# Reading a nanobody interface on the VgrG spike protein, one swap at a time

The target is VgrG, the tip protein of the type VI secretion system, from *Photobacterium*; the sequence used here may be only one domain of it. Many Gram-negative bacteria use this system to inject toxic proteins into neighboring cells, with VgrG at the tip of the injected spike.

Target sequence: MASGLQFTFTVEGLDASTFAVTEFRGSDGLSLPFSFSIDLASRNPSLSPNDTVDRNCSLSVWREGELKQQWFGIVAGFSQGDTGYHHTLYQVQMIPPIGRLALRHNSRIFGGDSN

The binder is a nanobody, a single antibody domain that meets its target mainly through three loops: CDR1, CDR2 and CDR3.

Starting nanobody: QVQLVESGGGLVQPGGSLRLSCAASGSLFSIFNMGWYRQAPGKQRELVAHISRSGSTDYADSVKGRFTISRDNAKNTVYLQMNSLKPEDTAVYYCNETIRASFDGKPAYTPRGNSWGQGTQVTVSS

Predicted complex (target, then binder):
């Protein structure tokens, strides 16, 4: 395929250079709800769910410096994978912000959903 | 920032073989998927072979059975063994880090950014 796209992933509270995207998979049968599984590399070997889960995050797609697409959501899951020589692999699960309300509804519910 | 240096190209007769090498420096080589691309005059750059971090491979139909991609993570190097070369294989060959993105189970491969080496020329002349 001839499209040269660049991908960036950021998490609130972590430096923008923390992660490099290596692969991702998403589902989008309808505009709601999206769900992404994103494979990441980082020079920081000590990232944990406490650093990431329930935080705001974004996945951005760029072509030659121009932002082409961006998703905003929350980190719903975070796991550590293999360690390379200088980097550690991670995987994150990213869901829409409305999904955060669903995660908080163990025994309670906010009012009606807006989307 | 990654630096990519392709080598091993040359002039060869149809039916001949070449082995291309791609050395990466400053790279996260062992954790990225890698691809070999080629660009013939007047054509767009196309992926010819892909190898995942774990060694799984995929090939364009036009080279399947003739080309073999491999990698040596200890040397930060990816290789392309090209056998049974045809005039149609004449092109500048490039390697690059490659992202596999899947939407609704449909995979696509794209270079990880616009950073390319100088490439290595392969010429197959009858």

Residues in both chains are numbered sequentially from the first one shown. Every structure and every verdict below came out of a computer model, not a laboratory, so each binding effect is a prediction.

The site is built mostly from target strands. One runs through A20, V21, T22, E23, F24, R25, G26 and S27 and leads into a loop at D28. Beside it lie the strand residues L5, Q6 and F7, the F34 and F36 region, and a patch containing D82, H87 and L89. The surface is therefore mixed: greasy side chains, exposed strand backbone, and acidic groups at E23, D28 and D82.

In the starting model, the nanobody's CDR3 did most of the work. The backbones of its R100, S102 and D104 hydrogen-bonded to the backbone of the target strand at F24 and G26. Binder I99 rested on the target's F7 and T22, and binder F103 on its F24, F36 and W71. From CDR2, binder R53 formed a salt bridge with target D82, while CDR1 residues L28 and I31 touched target H87.

Swaps were tried one after another, each on the best design so far, called the parent.

## 1. F103→W

This CDR3 swap was favored by the calculation, and the design became the new parent. The old phenylalanine had sat against the target's F24, F36 and W71. The new tryptophan kept F36 but otherwise moved along to G26, S27 and D28, where the strand turns into the loop. A likely reason is size: the larger aromatic side chain can cover more of this surface.

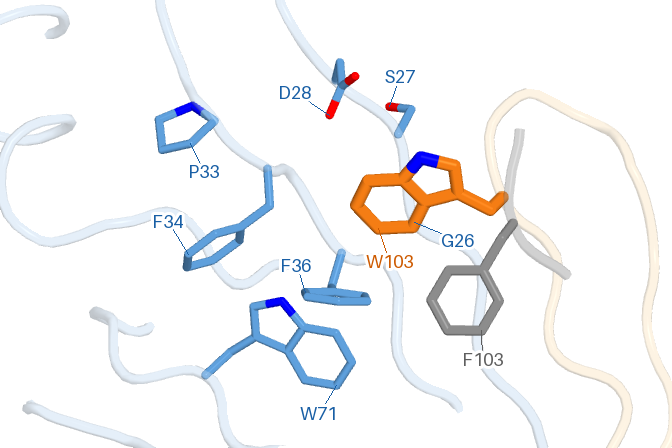
Close-up of F103→W, with the old side chain in gray, the new one in orange and the target's G26, S27, D28, P33, F34, F36 and W71 in blue. Each close-up shows one of several predicted models, with close polar atoms joined by dashes; the description keeps to bonds found in a majority of the models.

## 2. S102→Y

Here a small CDR3 side chain was exchanged for a bulky aromatic one, and the design was expected to be a weaker binder. The parent stayed in place. Binder residue 102 kept its backbone hydrogen bonds to the target's F24 and G26 and its contact with R25, and binder P111 even picked up a contact with target S3. The listed contacts do not explain the loss.

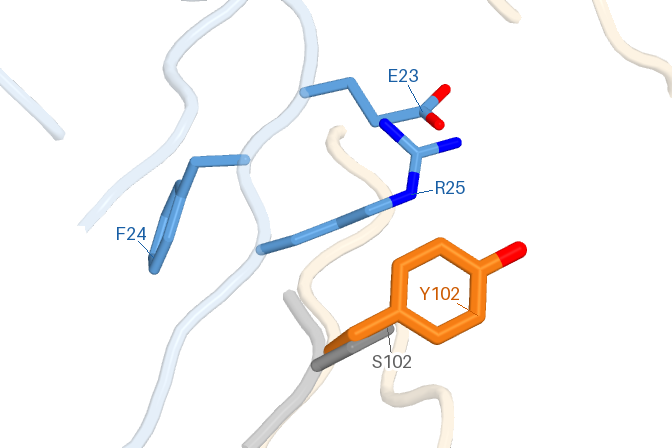
Close-up of S102→Y beside the target's E23, F24 and R25.

## 3. N33→S + N114→Y

This pair, one swap in CDR1 and one in CDR3, left the prediction essentially unchanged, so the parent was kept. Binder N33 had hydrogen-bonded to target E23, and the serine made no steady contact. Binder N114 had hydrogen-bonded to target Q6; the tyrosine lay against Q6 and E64 and bonded to the backbone of E64. The whole pose also shifted, with binder I31 gaining T22 and binder S102 losing R25. Gains and losses may have cancelled, but the two swaps cannot be judged separately.

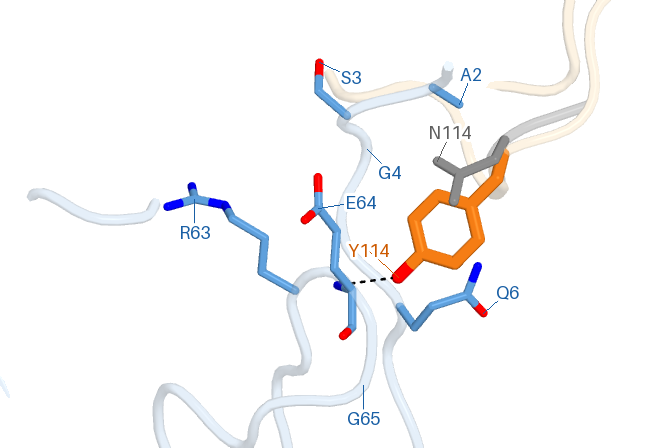
Close-up of N114→Y with the target's A2, S3, G4, Q6, R63, E64 and G65.

## 4. N114→D

Tested alone, this swap near the end of CDR3 also made no clear difference to the calculation, and the parent did not change. The asparagine's hydrogen bond to target Q6 disappeared, leaving the aspartate only marginally near the target's S3 and Q6. Since the bond was lost at no visible cost, it probably contributed little to the predicted binding.

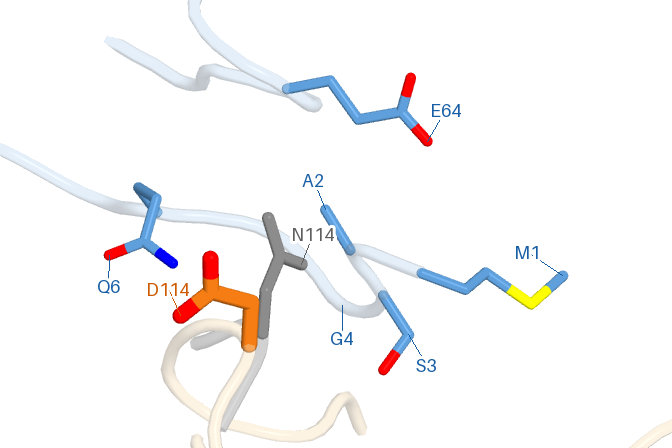
Close-up of N114→D with the target's M1, A2, S3, G4, Q6 and E64.

## 5. R53→E

This swap reversed the charge at the CDR2 contact, and it was strongly disfavored by the calculation. The design was set aside. In the parent, binder R53 paired with the oppositely charged target D82 and also rested on L89. With glutamate, the model no longer settled on a pose it could trust, so there are no new contacts to read. The probable cause is repulsion, since glutamate and D82 are both negative.

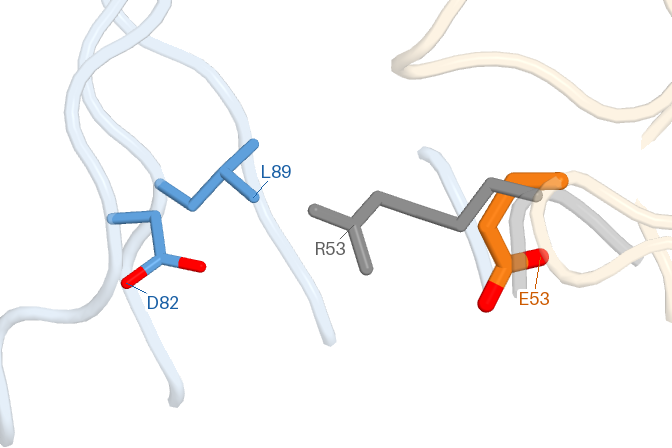
Close-up of R53→E near the target's D82 and L89.

## 6. L28→Y + D104→N

With one swap in CDR1 and one in CDR3, the modelled interface improved, and this design became the parent. Binder residue 28 contacted target H87 both before and after. The change at 104 was more visible. Binder D104 had held the target's G26 through its backbone and touched S27, but its negative charge lay close to that of D28. The asparagine kept the first two contacts and added side-chain hydrogen bonds to D28 and to its backbone. Binder P111 and G113 also gained backbone bonds around the target's G4 and L5. Removing a like-charge clash is a reasonable explanation, though the pair was not separated here.

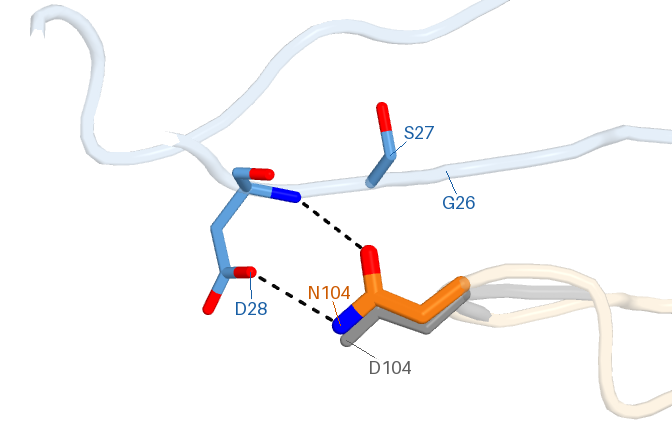
Close-up of D104→N with the target's G26, S27 and D28.

## 7. W103→Y

Replacing the tryptophan with a smaller aromatic residue gave a design expected to be a weaker binder, and the parent was retained. In the parent, W103 covered the target's G26, S27, D28, F34 and F36. Tyrosine kept G26, S27 and F36 and gained a hydrogen bond to D28, but it no longer rested on F34. Elsewhere, binder I99 lost F24. The new polar contact apparently did not make up for the smaller aromatic surface.

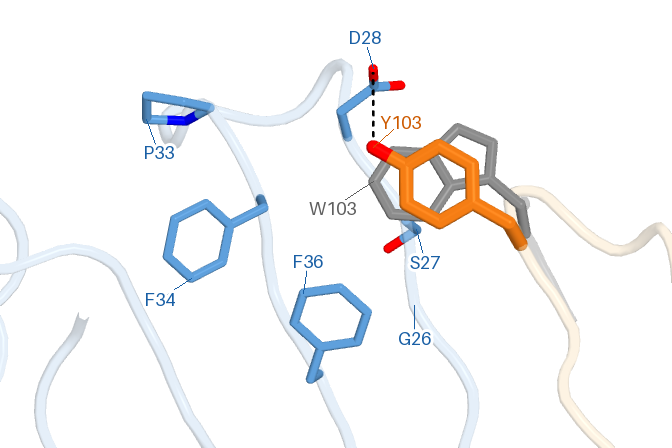
Close-up of W103→Y with the target's G26, S27, D28, P33, F34 and F36.

## 8. P111→T

Under this swap the modelled interface deteriorated, so the design was not carried forward. Binder P111 had bonded through its backbone to target L5; threonine hovered near G4 and L5 without a firm contact. Binder G113 lost its backbone bonds to the same two target residues, and only a side-chain bond from binder T110 to the backbone of L5 was gained. Threonine is more flexible than proline, which may have loosened this stretch of the loop.

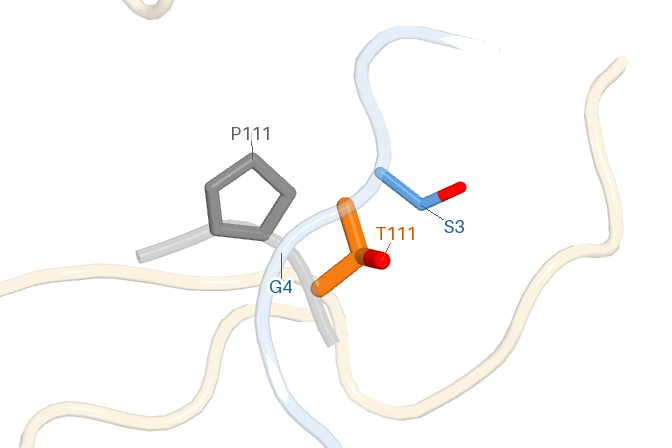
Close-up of P111→T with the target's S3 and G4.

## 9. R53→W + I99→S

This pair, spanning CDR2 and CDR3, was disfavored by the calculation, and the parent stood. Binder R53 had rested on target L89, whereas the tryptophan made only glancing contact with D82 and L89. Binder I99 had covered the target's F7, T22 and F24, and serine kept only F7. A small polar side chain in a greasy spot is a plausible weakness, but either swap could account for the loss.

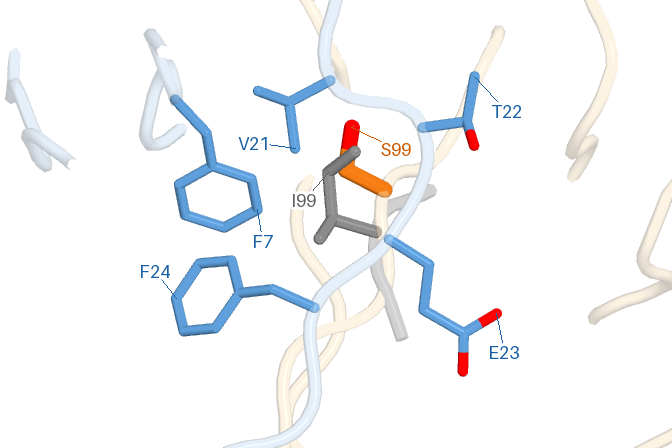
Close-up of I99→S with the target's F7, V21, T22, E23 and F24.

## 10. W103→D

Putting an acid in place of the tryptophan was predicted to weaken binding greatly, and the parent was unchanged. The parent's W103 spread over the target's G26, S27, D28, F34 and F36. For the aspartate, the model gave no pose reliable enough to interpret. Aspartate offers no aromatic surface to the phenylalanines and would bring a negative charge towards D28, so a poor fit is unsurprising.

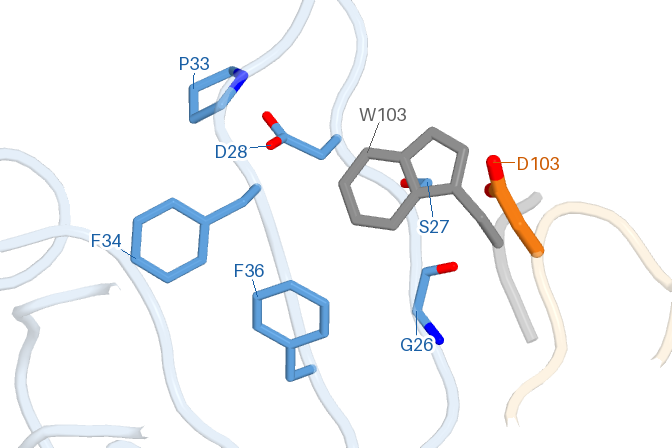
Close-up of W103→D with the target's G26, S27, D28, P33, F34 and F36.

## 11. Y28→F

Removing only the tyrosine's hydroxyl group had no clear effect on the prediction, and the parent remained. Phenylalanine rested on target H87 just as tyrosine had. Two contacts vanished elsewhere: binder I99 with F24, and binder N114 with the backbone of G4. The retained aromatic ring probably matters more here than the hydroxyl.

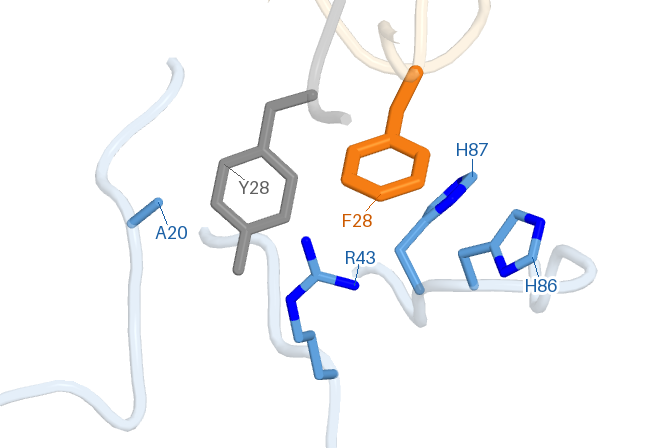
Close-up of Y28→F with the target's A20, R43, H86 and H87.

## 12. R100→K

Exchanging one positive CDR3 side chain for another was favored by the calculation, and the result became the parent. Binder residue 100 stayed against target E23 and kept its backbone hydrogen bond to F24. The arginine's salt bridge with E23, however, was not seen with lysine. The contacts alone would not have predicted a gain, and they do not explain it.

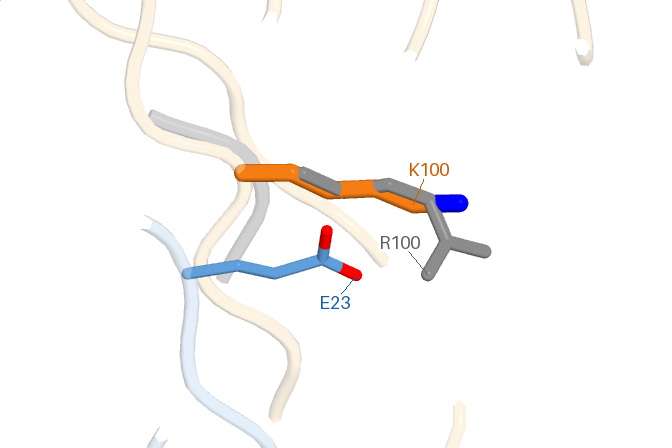
Close-up of R100→K beside the target's E23.

## 13. Y28→R + F32→K

With two positive charges introduced into CDR1, the design was expected to be a weaker binder, and it was dropped. The parent's Y28 hydrogen-bonded to target R43 and rested on R43 and H87; arginine kept only H87. Binder F32 had covered target T22, and lysine found no steady partner. Arginine beside the like-charged R43 is one likely problem, but the swaps were not tested apart.

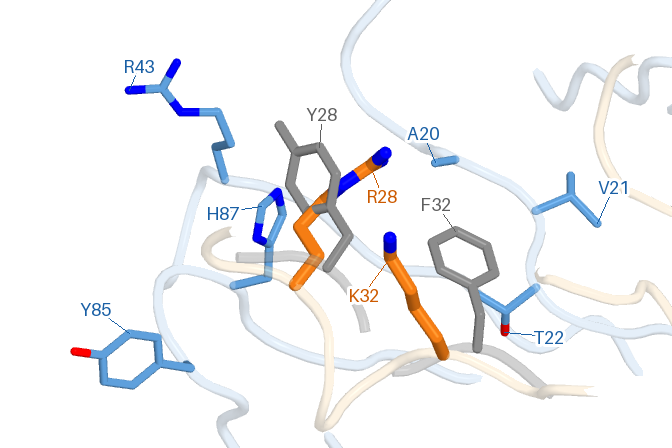
Close-up of Y28→R and F32→K with the target's A20, V21, T22, R43, Y85 and H87.

## 14. A101→I + N104→D

This CDR3 pair was strongly disfavored by the calculation, leaving the parent as it was. The isoleucine actually gained contact, touching target F7 as well as F24. At 104, the aspartate kept its backbone bond to G26 but lost S27 and both side-chain hydrogen bonds at D28, while binder W103 lost F34. Returning a negative charge to the neighborhood of D28 may have hurt, though the isoleucine cannot be cleared of blame.

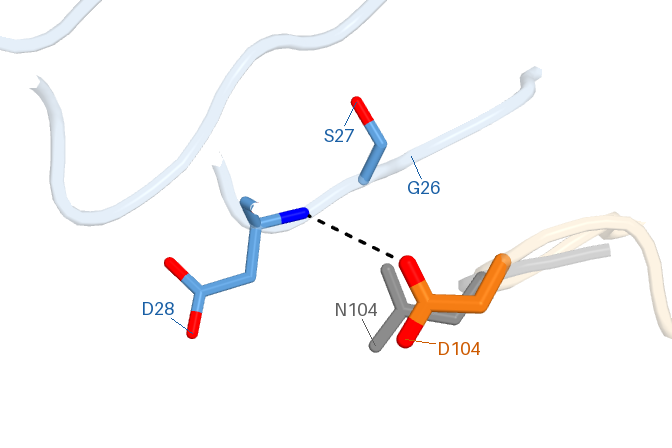
Close-up of N104→D with the target's G26, S27 and D28.

## 15. I99→Q

Swapping this greasy CDR3 residue for a polar one caused the modelled interface to deteriorate sharply, and the parent was kept. Glutamine still touched target F7 and gained a hydrogen bond to the backbone of V21, but it lost T22. Nearby, binder F32 also lost T22, and binder N33 traded its bond to E23 for one to the backbone of T22. A polar side chain is probably a poor match for the greasy surface of F7.

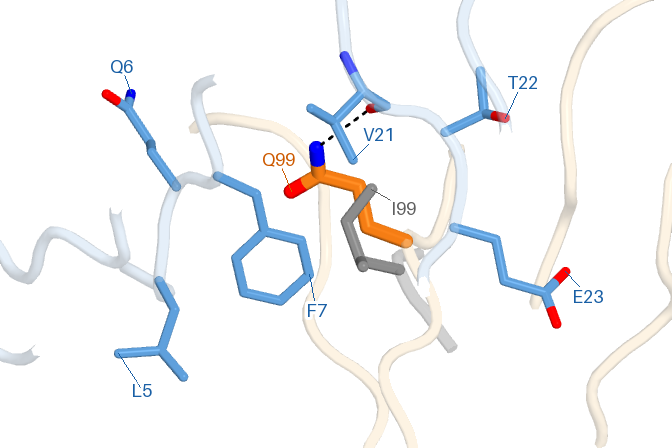
Close-up of I99→Q with the target's L5, Q6, F7, V21, T22 and E23.

## 16. N104→S

Shortening this side chain gave a design expected to be a much weaker binder, so the parent held. The asparagine's bonds to G26 and D28 and its contact with S27 all vanished, and the serine made no steady contact. Binder W103 moved as well, leaving the target's G26, S27 and D28 for W71. Serine is probably too short to replace asparagine's reach.

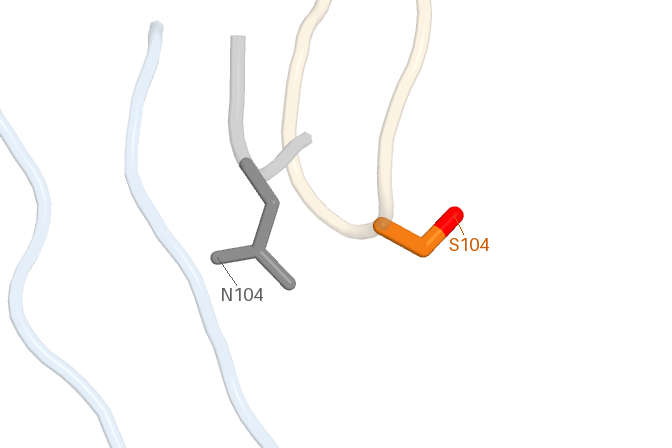
Close-up of N104→S, with the old binder laid onto the new pose and no target residue close enough to be drawn.

## The final design

The overall best was the parent set by R100→K. It carries L28→Y, R100→K, F103→W and D104→N, and it is predicted to bind far better than the starting nanobody, through an interface modelled with moderate confidence.

Final nanobody: QVQLVESGGGLVQPGGSLRLSCAASGSYFSIFNMGWYRQAPGKQRELVAHISRSGSTDYADSVKGRFTISRDNAKNTVYLQMNSLKPEDTAVYYCNETIKASWNGKPAYTPRGNSWGQGTQVTVSS

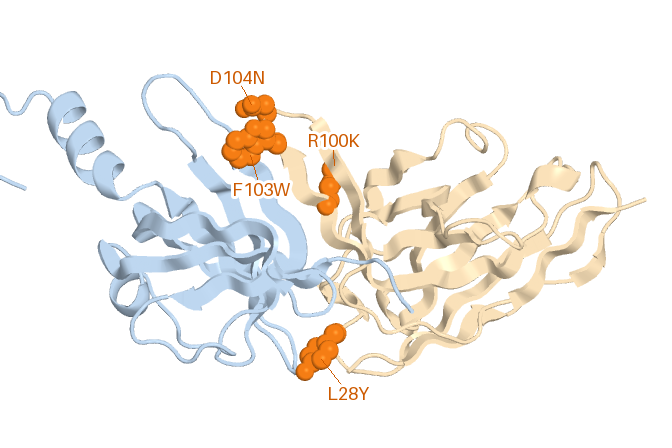
The whole final complex, with the target in pale blue, the binder in pale orange and the side chains that differ from the start as orange spheres.

## What this target wants from a binder

The predictions favor a CDR3 that lies along the target's F24 to D28 strand. At 103 they favor tryptophan: phenylalanine and tyrosine did less well, and aspartate did far worse. Next to it, 104 calls for a neutral side chain that can hydrogen-bond with D28. Serine failed clearly on its own, while the evidence against aspartate comes only from paired swaps.

Position 99 needs a greasy side chain against F7 and T22. Glutamine was strongly disfavored alone, and serine fared poorly within a pair. At 53, a positive charge facing D82 looks important; glutamate was very costly, while tryptophan was tested only alongside another swap.

Position 28 seems to suit an aromatic ring near H87, with or without a hydroxyl. Arginine there is doubtful, having been tried only with F32→K. Lysine is preferred to arginine at 100, for reasons the contacts leave open. The predictions also favor keeping serine at 102 and proline at 111, whereas 114 appears tolerant.

Above all, avoid placing negative charge near D82 or D28, and avoid polar side chains where the target offers a greasy surface.